Editing a minibinder against a putative flavin reductase

The target is a putative flavin reductase from Actinomycetes: MQMAPADLRSQPKSWELRQIYGCFPTGVAAVCAAGARGRPIGTAVTGFTPVSLDPPLVGINVLMTSTTWPRLKAAPRIGISVLSQDHDRAAVLLAAGASDWVTETPHVITAGGAVLIDGATAWLECAVDAQHRAGDHMIVLLRVLSCAGDPSHHPLVVHGNRFHRLREL

The starting minibinder is: MKVTEEEKAAINEILDEALREGKIDEETVRYFKRILSQNISKRDFAAFLIKNQDNGFFEYAKRMLRVLLRS

This is the structural model for those sequences.
Amino acid sequence: MQMAPADLRSQPKSWELRQIYGCFPTGVAAVCAAGARGRPIGTAVTGFTPVSLDPPLVGINVLMTSTTWPRLKAAPRIGISVLSQDHDRAAVLLAAGASDWVTETPHVITAGGAVLIDGATAWLECAVDAQHRAGDHMIVLLRVLSCAGDPSHHPLVVHGNRFHRLREL
Amino acid sequence: MKVTEEEKAAINEILDEALREGKIDEETVRYFKRILSQNISKRDFAAFLIKNQDNGFFEYAKRMLRVLLRS
């Protein structure tokens, strides 16, 4: 069946929204920091977006019930790594809260306590700027303190609720 | 690697538990079970779970991802 804009359906159910949101391609960002005893903690999100150049802000979408975010927020610096196409396993470990990523996934800890994943396409060292409740999520604004990128590292993509690699036109 | 029948059974039980606890609604459980039944790879179902986390479901999603990590 071929769909068109005239086929809009009002009052969509949550499962319909999940299907439609899957049509929007995203990357995956690892959000990691050194905990109180220096032990890395982290998670993976698909809700990452650049927000502002001046001041330099990025945003992440965090579930209101996340048990990982309160621990990350307590850290003075938070590392964001835009994951590469070779980081599908790392994304799963991080999202599962499986500490195995600490031993399996090469990473560095910055002097400020941010944790950054080796081989990512881009890295940001951040501090929390603001948080705004948005329904079942919180939009967290992070101030970018330092950053680097390697465009030769190709990103991990999520579309149609599946992992993909990019292909050039 | 496809999700095995043993893994499907474990994930279905986690979904049923979340439903019984009122953490996820019946329509969402049916949607997740439909995706799981499509002979899906572990990698793809994990991507689905990462993209489709739910506010009342966060710890159950972690448990399902952990099932996929044990092979």

All structures and binding outcomes here are predictions, with no measured affinities behind them.

The first candidate carries F58V and ranks level with the starting design, which remains the parent sequence. In the binder's fourth helix, F58 lies against target L63 and S66. Valine reaches only L63, so the aromatic ring's extra reach appears dispensable.

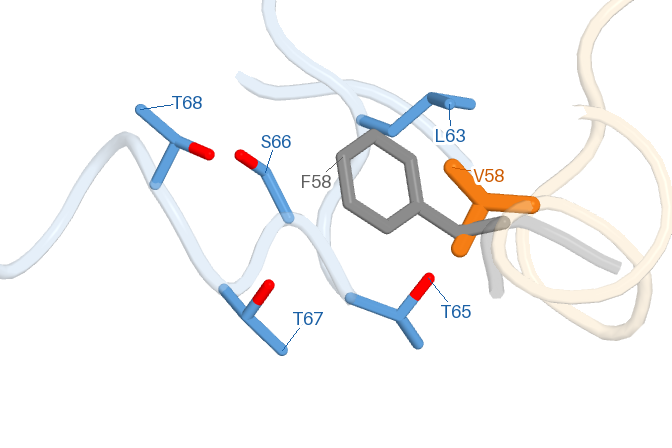
F58V beside target L63 and S66, with the old side chain gray, the new one orange and target residues blue. Throughout, dashed lines are the polar contacts of just the one model drawn; the description keeps to bonds found in a majority of the models.

With I50L, in the third helix, the modelled interaction is essentially unchanged, and the edit is not kept. Isoleucine touches target A91, V92 and A95; leucine holds on to the alanines and exchanges V92 for T46. This looks like an even trade of nonpolar contacts.

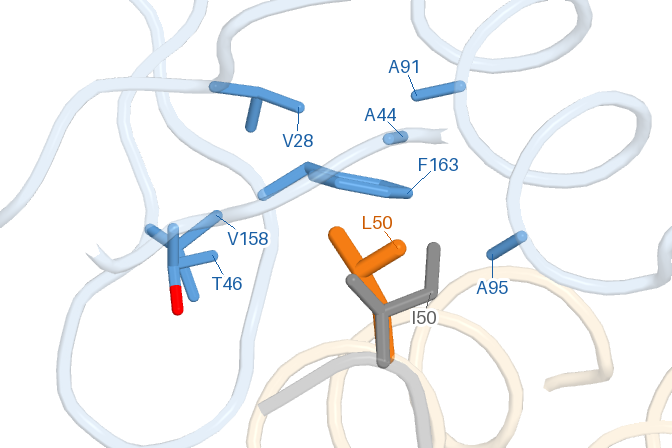
I50L among target T46, A91 and A95.

Combining D44S with L65Y gives a candidate that is inferior by the score. In the third helix, serine still touches target R162 but cannot form the aspartate's salt bridge. In the fourth, tyrosine meets the same target A95 and A96 as leucine, while nearby binder K62 and R66 lose hydrogen bonds to target T68 and A96. Either the lost charge or the added bulk could be responsible.

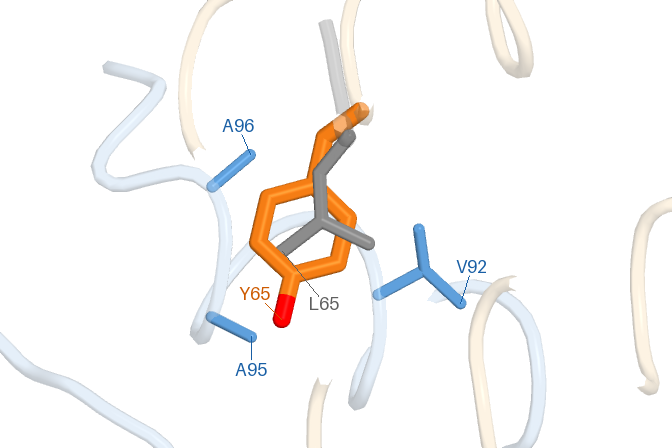
L65Y near target V92, A95 and A96.

D44T and R66Y together make the modelled interaction much weaker. The salt bridge to target R162 goes again. Tyrosine, in the fourth helix, replaces arginine's hydrogen bonds to the backbone of target A96 and G97 with a contact to A98, and binder F48 loses its backbone hydrogen bond to target N161. These polar losses plausibly add up, though neither edit is tested alone.

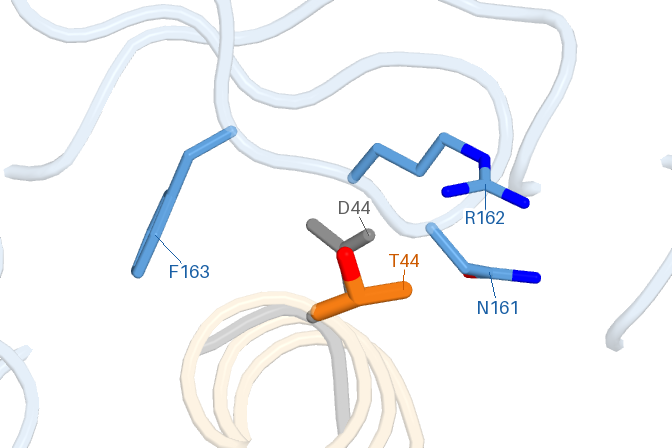
D44T beside target N161, R162 and F163.

G56T, in the loop between the third and fourth helices, leaves the ranking about where it was. Glycine only grazes target T65, and threonine finds no lasting partner, so the added side chain seems to offer nothing. The starting design is still the parent sequence.

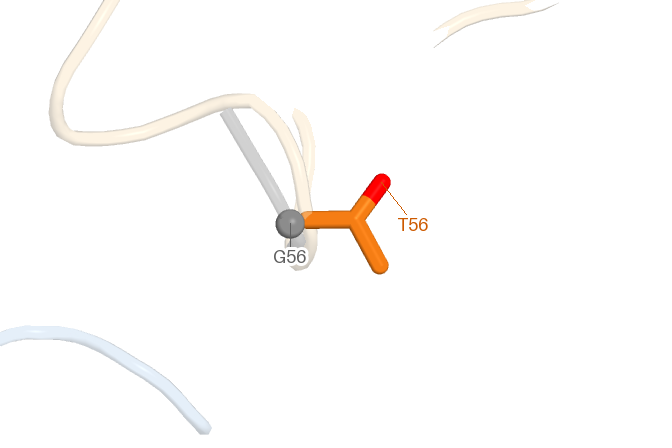
G56T, with no target residue near enough to be drawn.

The candidate with K51Y and N52D is comparable by the score and is set aside. At the end of the third helix, tyrosine keeps lysine's contacts with target F24, T46 and V158 and extends to Y21, G22 and T26. In the following loop, aspartate forms a salt bridge with target R18 but gives up hydrogen bonds to R18 and N161. Gains and losses may cancel.

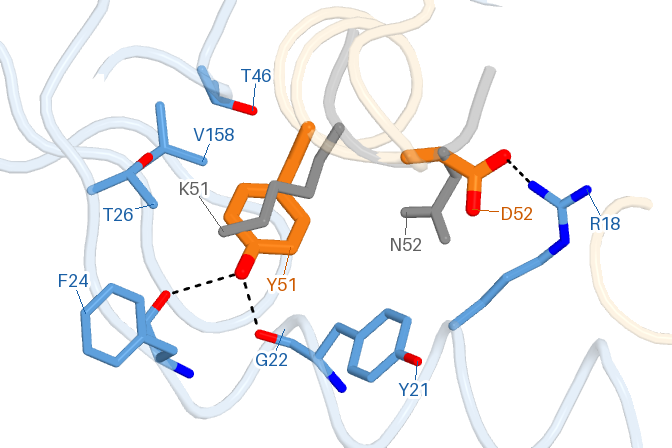
K51Y and N52D with target R18, Y21, F24 and T46.

T28D, in the second helix, ranks higher and becomes the parent sequence. Threonine offered a hydrogen bond to target S14. Aspartate preserves it, rests against target W15, bonds to that residue's backbone and forms a salt bridge with R18. A short carboxylate seems well suited to the start of this target helix, where an exposed backbone amide and an arginine lie close together.

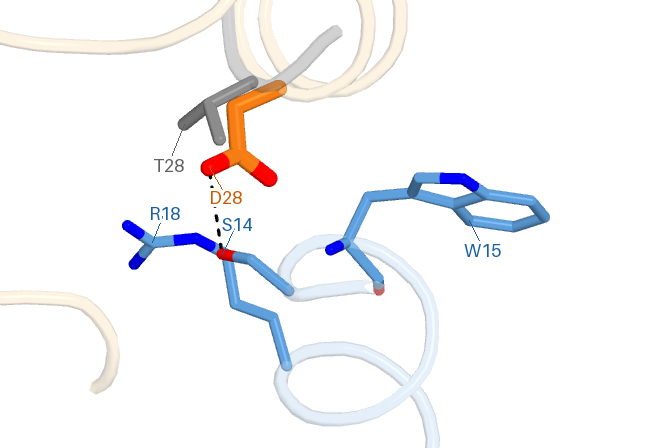
T28D beside target S14, W15 and R18.

On this new parent sequence, I50L with K51M makes no appreciable difference to the modelled interaction, and neither is kept. Leucine shifts from target A91, V92 and A95 toward V28, T46 and F163. Methionine retains lysine's contacts with target T46 and V158 without its hydrogen bond to the F24 backbone, which suggests that this bond is not essential.

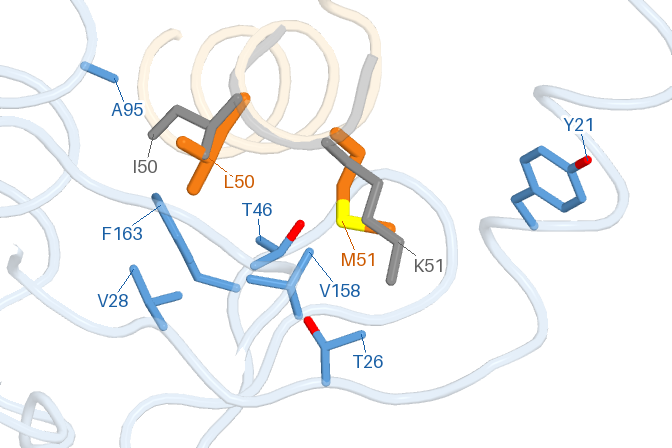
I50L and K51M among target V28, T46, V158 and F163.

A47E paired with K51Y ranks far lower. The binder no longer has a reliably predicted placement, so there are no new contacts to read. In the parent sequence, A47 of the third helix sits against target R162 and F163, where glutamate may not fit despite the nearby positive charge. Tyrosine at 51 was tolerated in another background, which casts suspicion on A47E without isolating it.

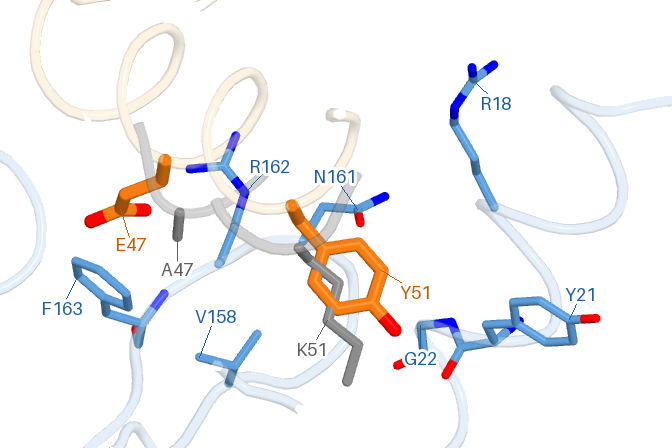
A47E and K51Y with target Y21, V158, R162 and F163.

The candidate bearing D44Q and F58E is superior by the score, and both edits go forward. Glutamine gives up the salt bridge to target R162 but stays against it, adding contact with F163 and a hydrogen bond to the F163 backbone. Serine and threonine supplied no such replacement, perhaps for lack of length. Glutamate at 58, like valine earlier, touches only target L63. The contacts make glutamine the likelier contributor, but the gain belongs to the pair.

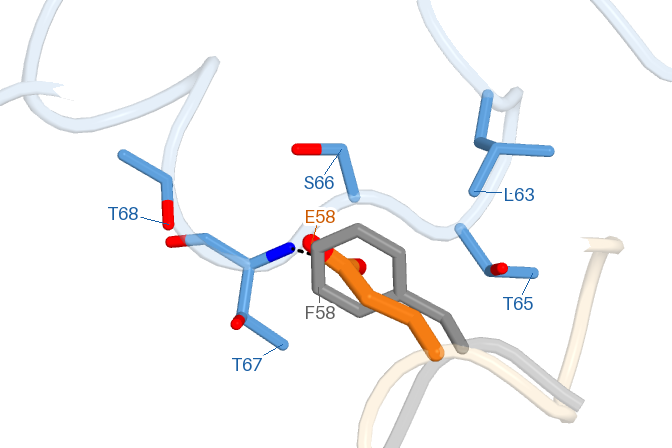
F58E near target L63, S66 and T68.

The modelled interaction gets weaker when D28G is combined with the reversion Q44D. Glycine loses the polar network with target S14, W15 and R18, leaving only a glancing touch on W15. Aspartate at 44 recovers the salt bridge to target R162 but lets go of F163. Either loss could matter, and the parent sequence keeps D28 and Q44.

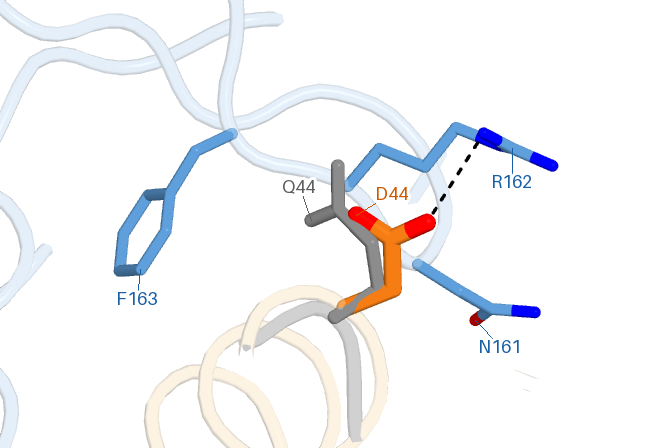
Q44D beside target N161, R162 and F163.

K51V alone ranks on a par with the parent sequence and is not adopted. Valine maintains the contact with target T46 and adds N161, while binder N52 loses its hydrogen bond to that same asparagine. Lysine's charge and length evidently count for little here.

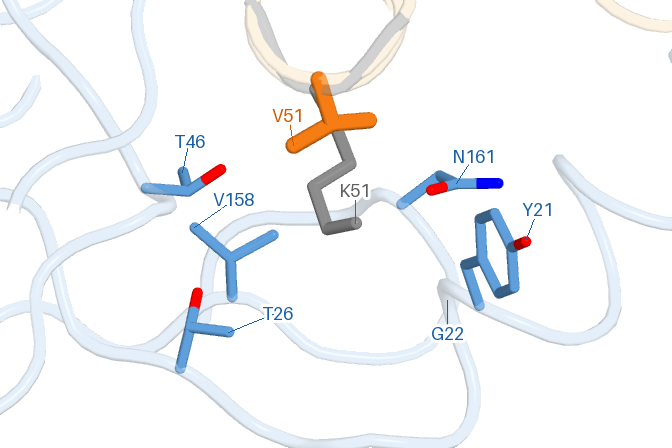
K51V among target T46, V158 and N161.

Next come K51A and G56L, which also leave the ranking much the same and the parent sequence in place. Alanine touches target N161 instead of T46. Leucine loses glycine's backbone hydrogen bond to target T65 and merely brushes R18. Both binder positions again look permissive.

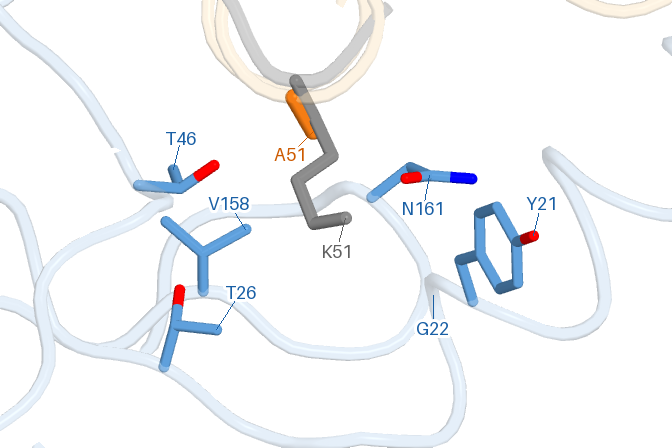
K51A near target T46 and N161.

I50R with D54P is far inferior by the score, and the prediction yields no dependable arrangement of the complex. Arginine would bring a long, charged side chain to the nonpolar patch of target A91, V92 and A95. Proline would remove the loop's salt bridge to target R18 and constrain the binder backbone. Either could be disruptive, but there are no reliable new contacts to check.

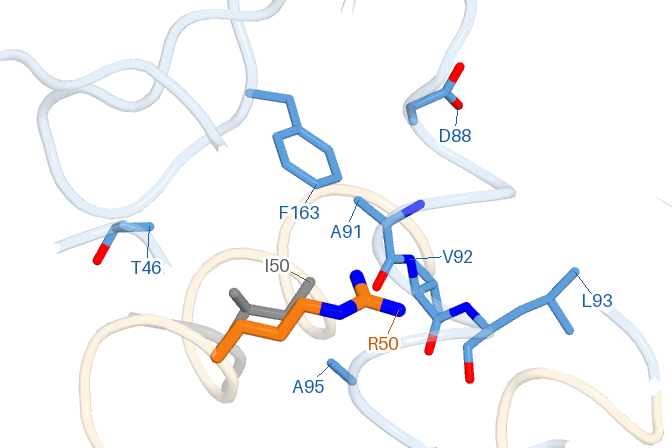
I50R laid onto the parent sequence's pose, near target A91, V92 and A95.

With D54S and N55S, the modelled interaction gets stronger, and this candidate becomes the parent sequence. Binder D54 formed a salt bridge with target R18 but also sat near the negative charge of D136. Serine hydrogen-bonds to R18 without that repulsion. At 55, serine retains bonds to the backbone of target M64 and D136 and still touches T65, though it no longer bonds to it. Relief of the charge conflict is a reasonable explanation, but the edits are not separated.

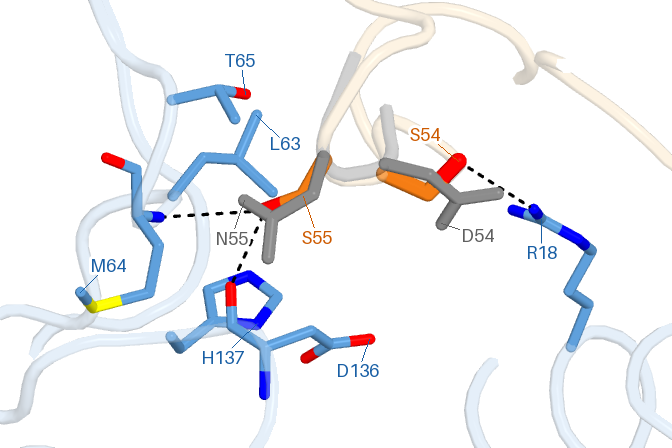
D54S and N55S with target R18, M64, T65 and D136.

E27Y together with N52W ranks lower. In the second helix, tyrosine loses glutamate's salt bridge to target K13 and scarcely reaches W15. Tryptophan still leans on target R18 but lacks asparagine's hydrogen bonds to R18 and N161, and binder S55 loses its hold on target M64 and T65. Aromatic bulk seems a poor substitute for these polar contacts.

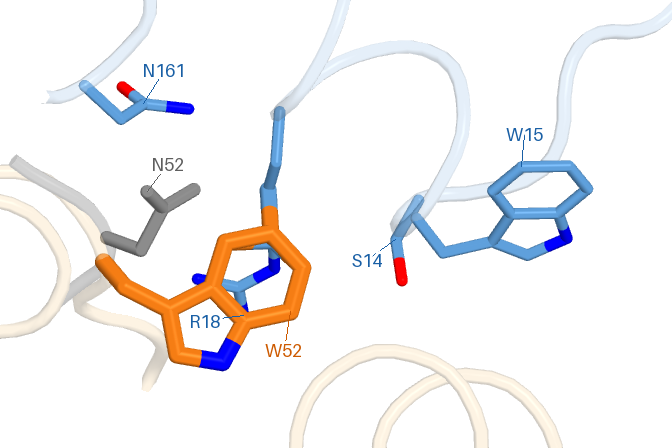
N52W beside target W15, R18 and N161.

A46R and N52M produce a much weaker modelled interaction. Arginine, in the third helix, touches target V92 just as alanine did, placing a charge by a nonpolar residue with no new partner. Methionine keeps the backbone hydrogen bond to target R18 but loses the side-chain bonds to R18 and N161, turning toward Y21 and H137. Both edits could contribute.

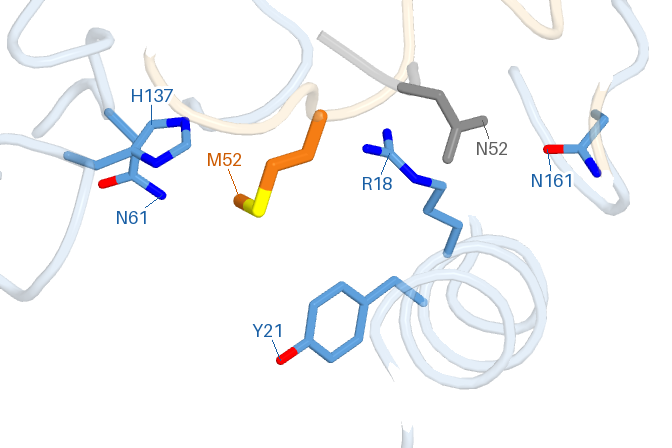
N52M among target R18, Y21, H137 and N161.

The candidate with F48I and E59D ranks far below the parent sequence. Isoleucine, in the third helix, still meets target N161, but the backbone-to-backbone hydrogen bond disappears. Position 59, in the fourth helix, hardly reaches target T67 with either acid. A beta-branched residue at 48 may shift the helix, which would fit binder Q44 slipping off target F163, though its effect is not isolated.

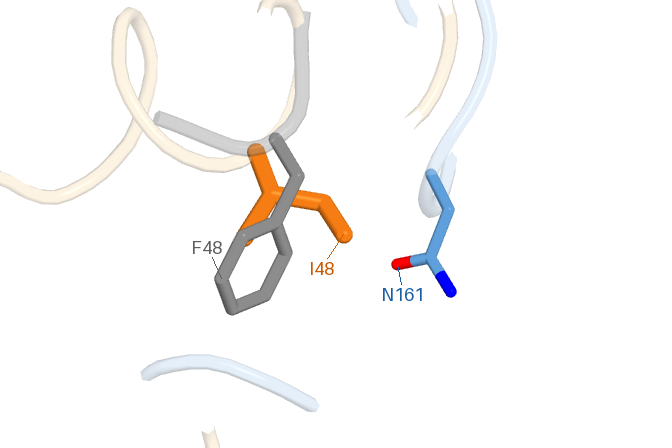
F48I next to target N161.

N52H on its own is inferior by the score. Histidine preserves the backbone hydrogen bond to target R18 and a bond to N161, but loses the side-chain bond to R18, while binder S55 loses its bond to target M64. Asparagine's particular size and hydrogen-bonding geometry appear to matter.

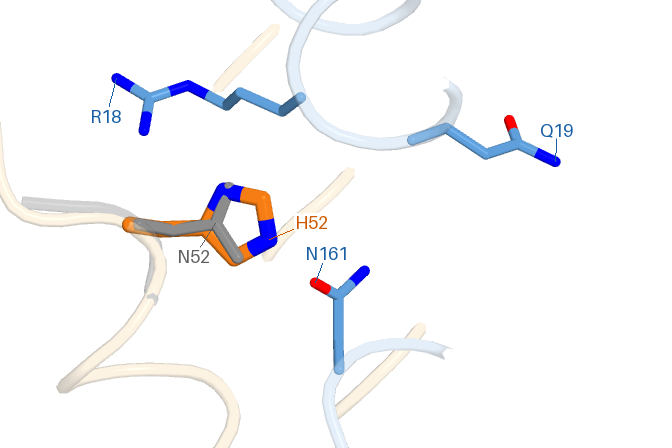
N52H with target R18, Q19 and N161.

The best design overall carries T28D, D44Q, D54S, N55S and F58E, ranks far higher than the start and has a confidently predicted interface. Its sequence is: MKVTEEEKAAINEILDEALREGKIDEEDVRYFKRILSQNISKRQFAAFLIKNQSSGFEEYAKRMLRVLLRS

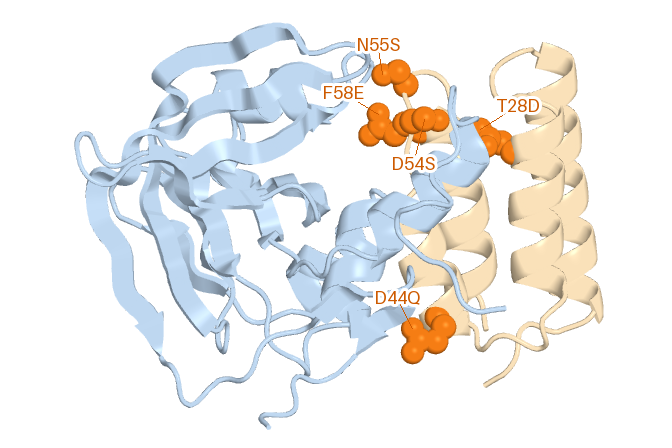
The final complex, with the target pale blue, the binder pale orange and side chains that differ from the start as orange spheres.

The predictions favor compact polar side chains around target R18. The clearest case is aspartate at binder position 28, which also engages target S14 and W15. Asparagine at 52 links target R18 and N161; histidine there ranks lower, as do pairs containing tryptophan or methionine, while a pair containing aspartate holds level. Serines at binder 54 and 55 are favored together, plausibly because they serve this loop's hydrogen bonds without placing an acid near target D136. Binder E27 supplies a salt bridge to target K13.

Along target N161 to F163, the favored binder has glutamine at 44, which arrived together with E58, a small residue at 47, and F48 with its backbone hydrogen bond intact. Nonpolar binder A46, I50, L65 and L69 cover the target helix from A91 to A96, flanked by binder R43 pairing with target D88 and binder R66 bonding to the target backbone. Binder positions 51, 56 and 58 appear to tolerate variety. Although the evidence comes mostly from paired edits, the predictions argue against large charged residues at binder 46, 47 or 50, proline at 54, and bulk that displaces the hydrogen bonds at 52 or 66.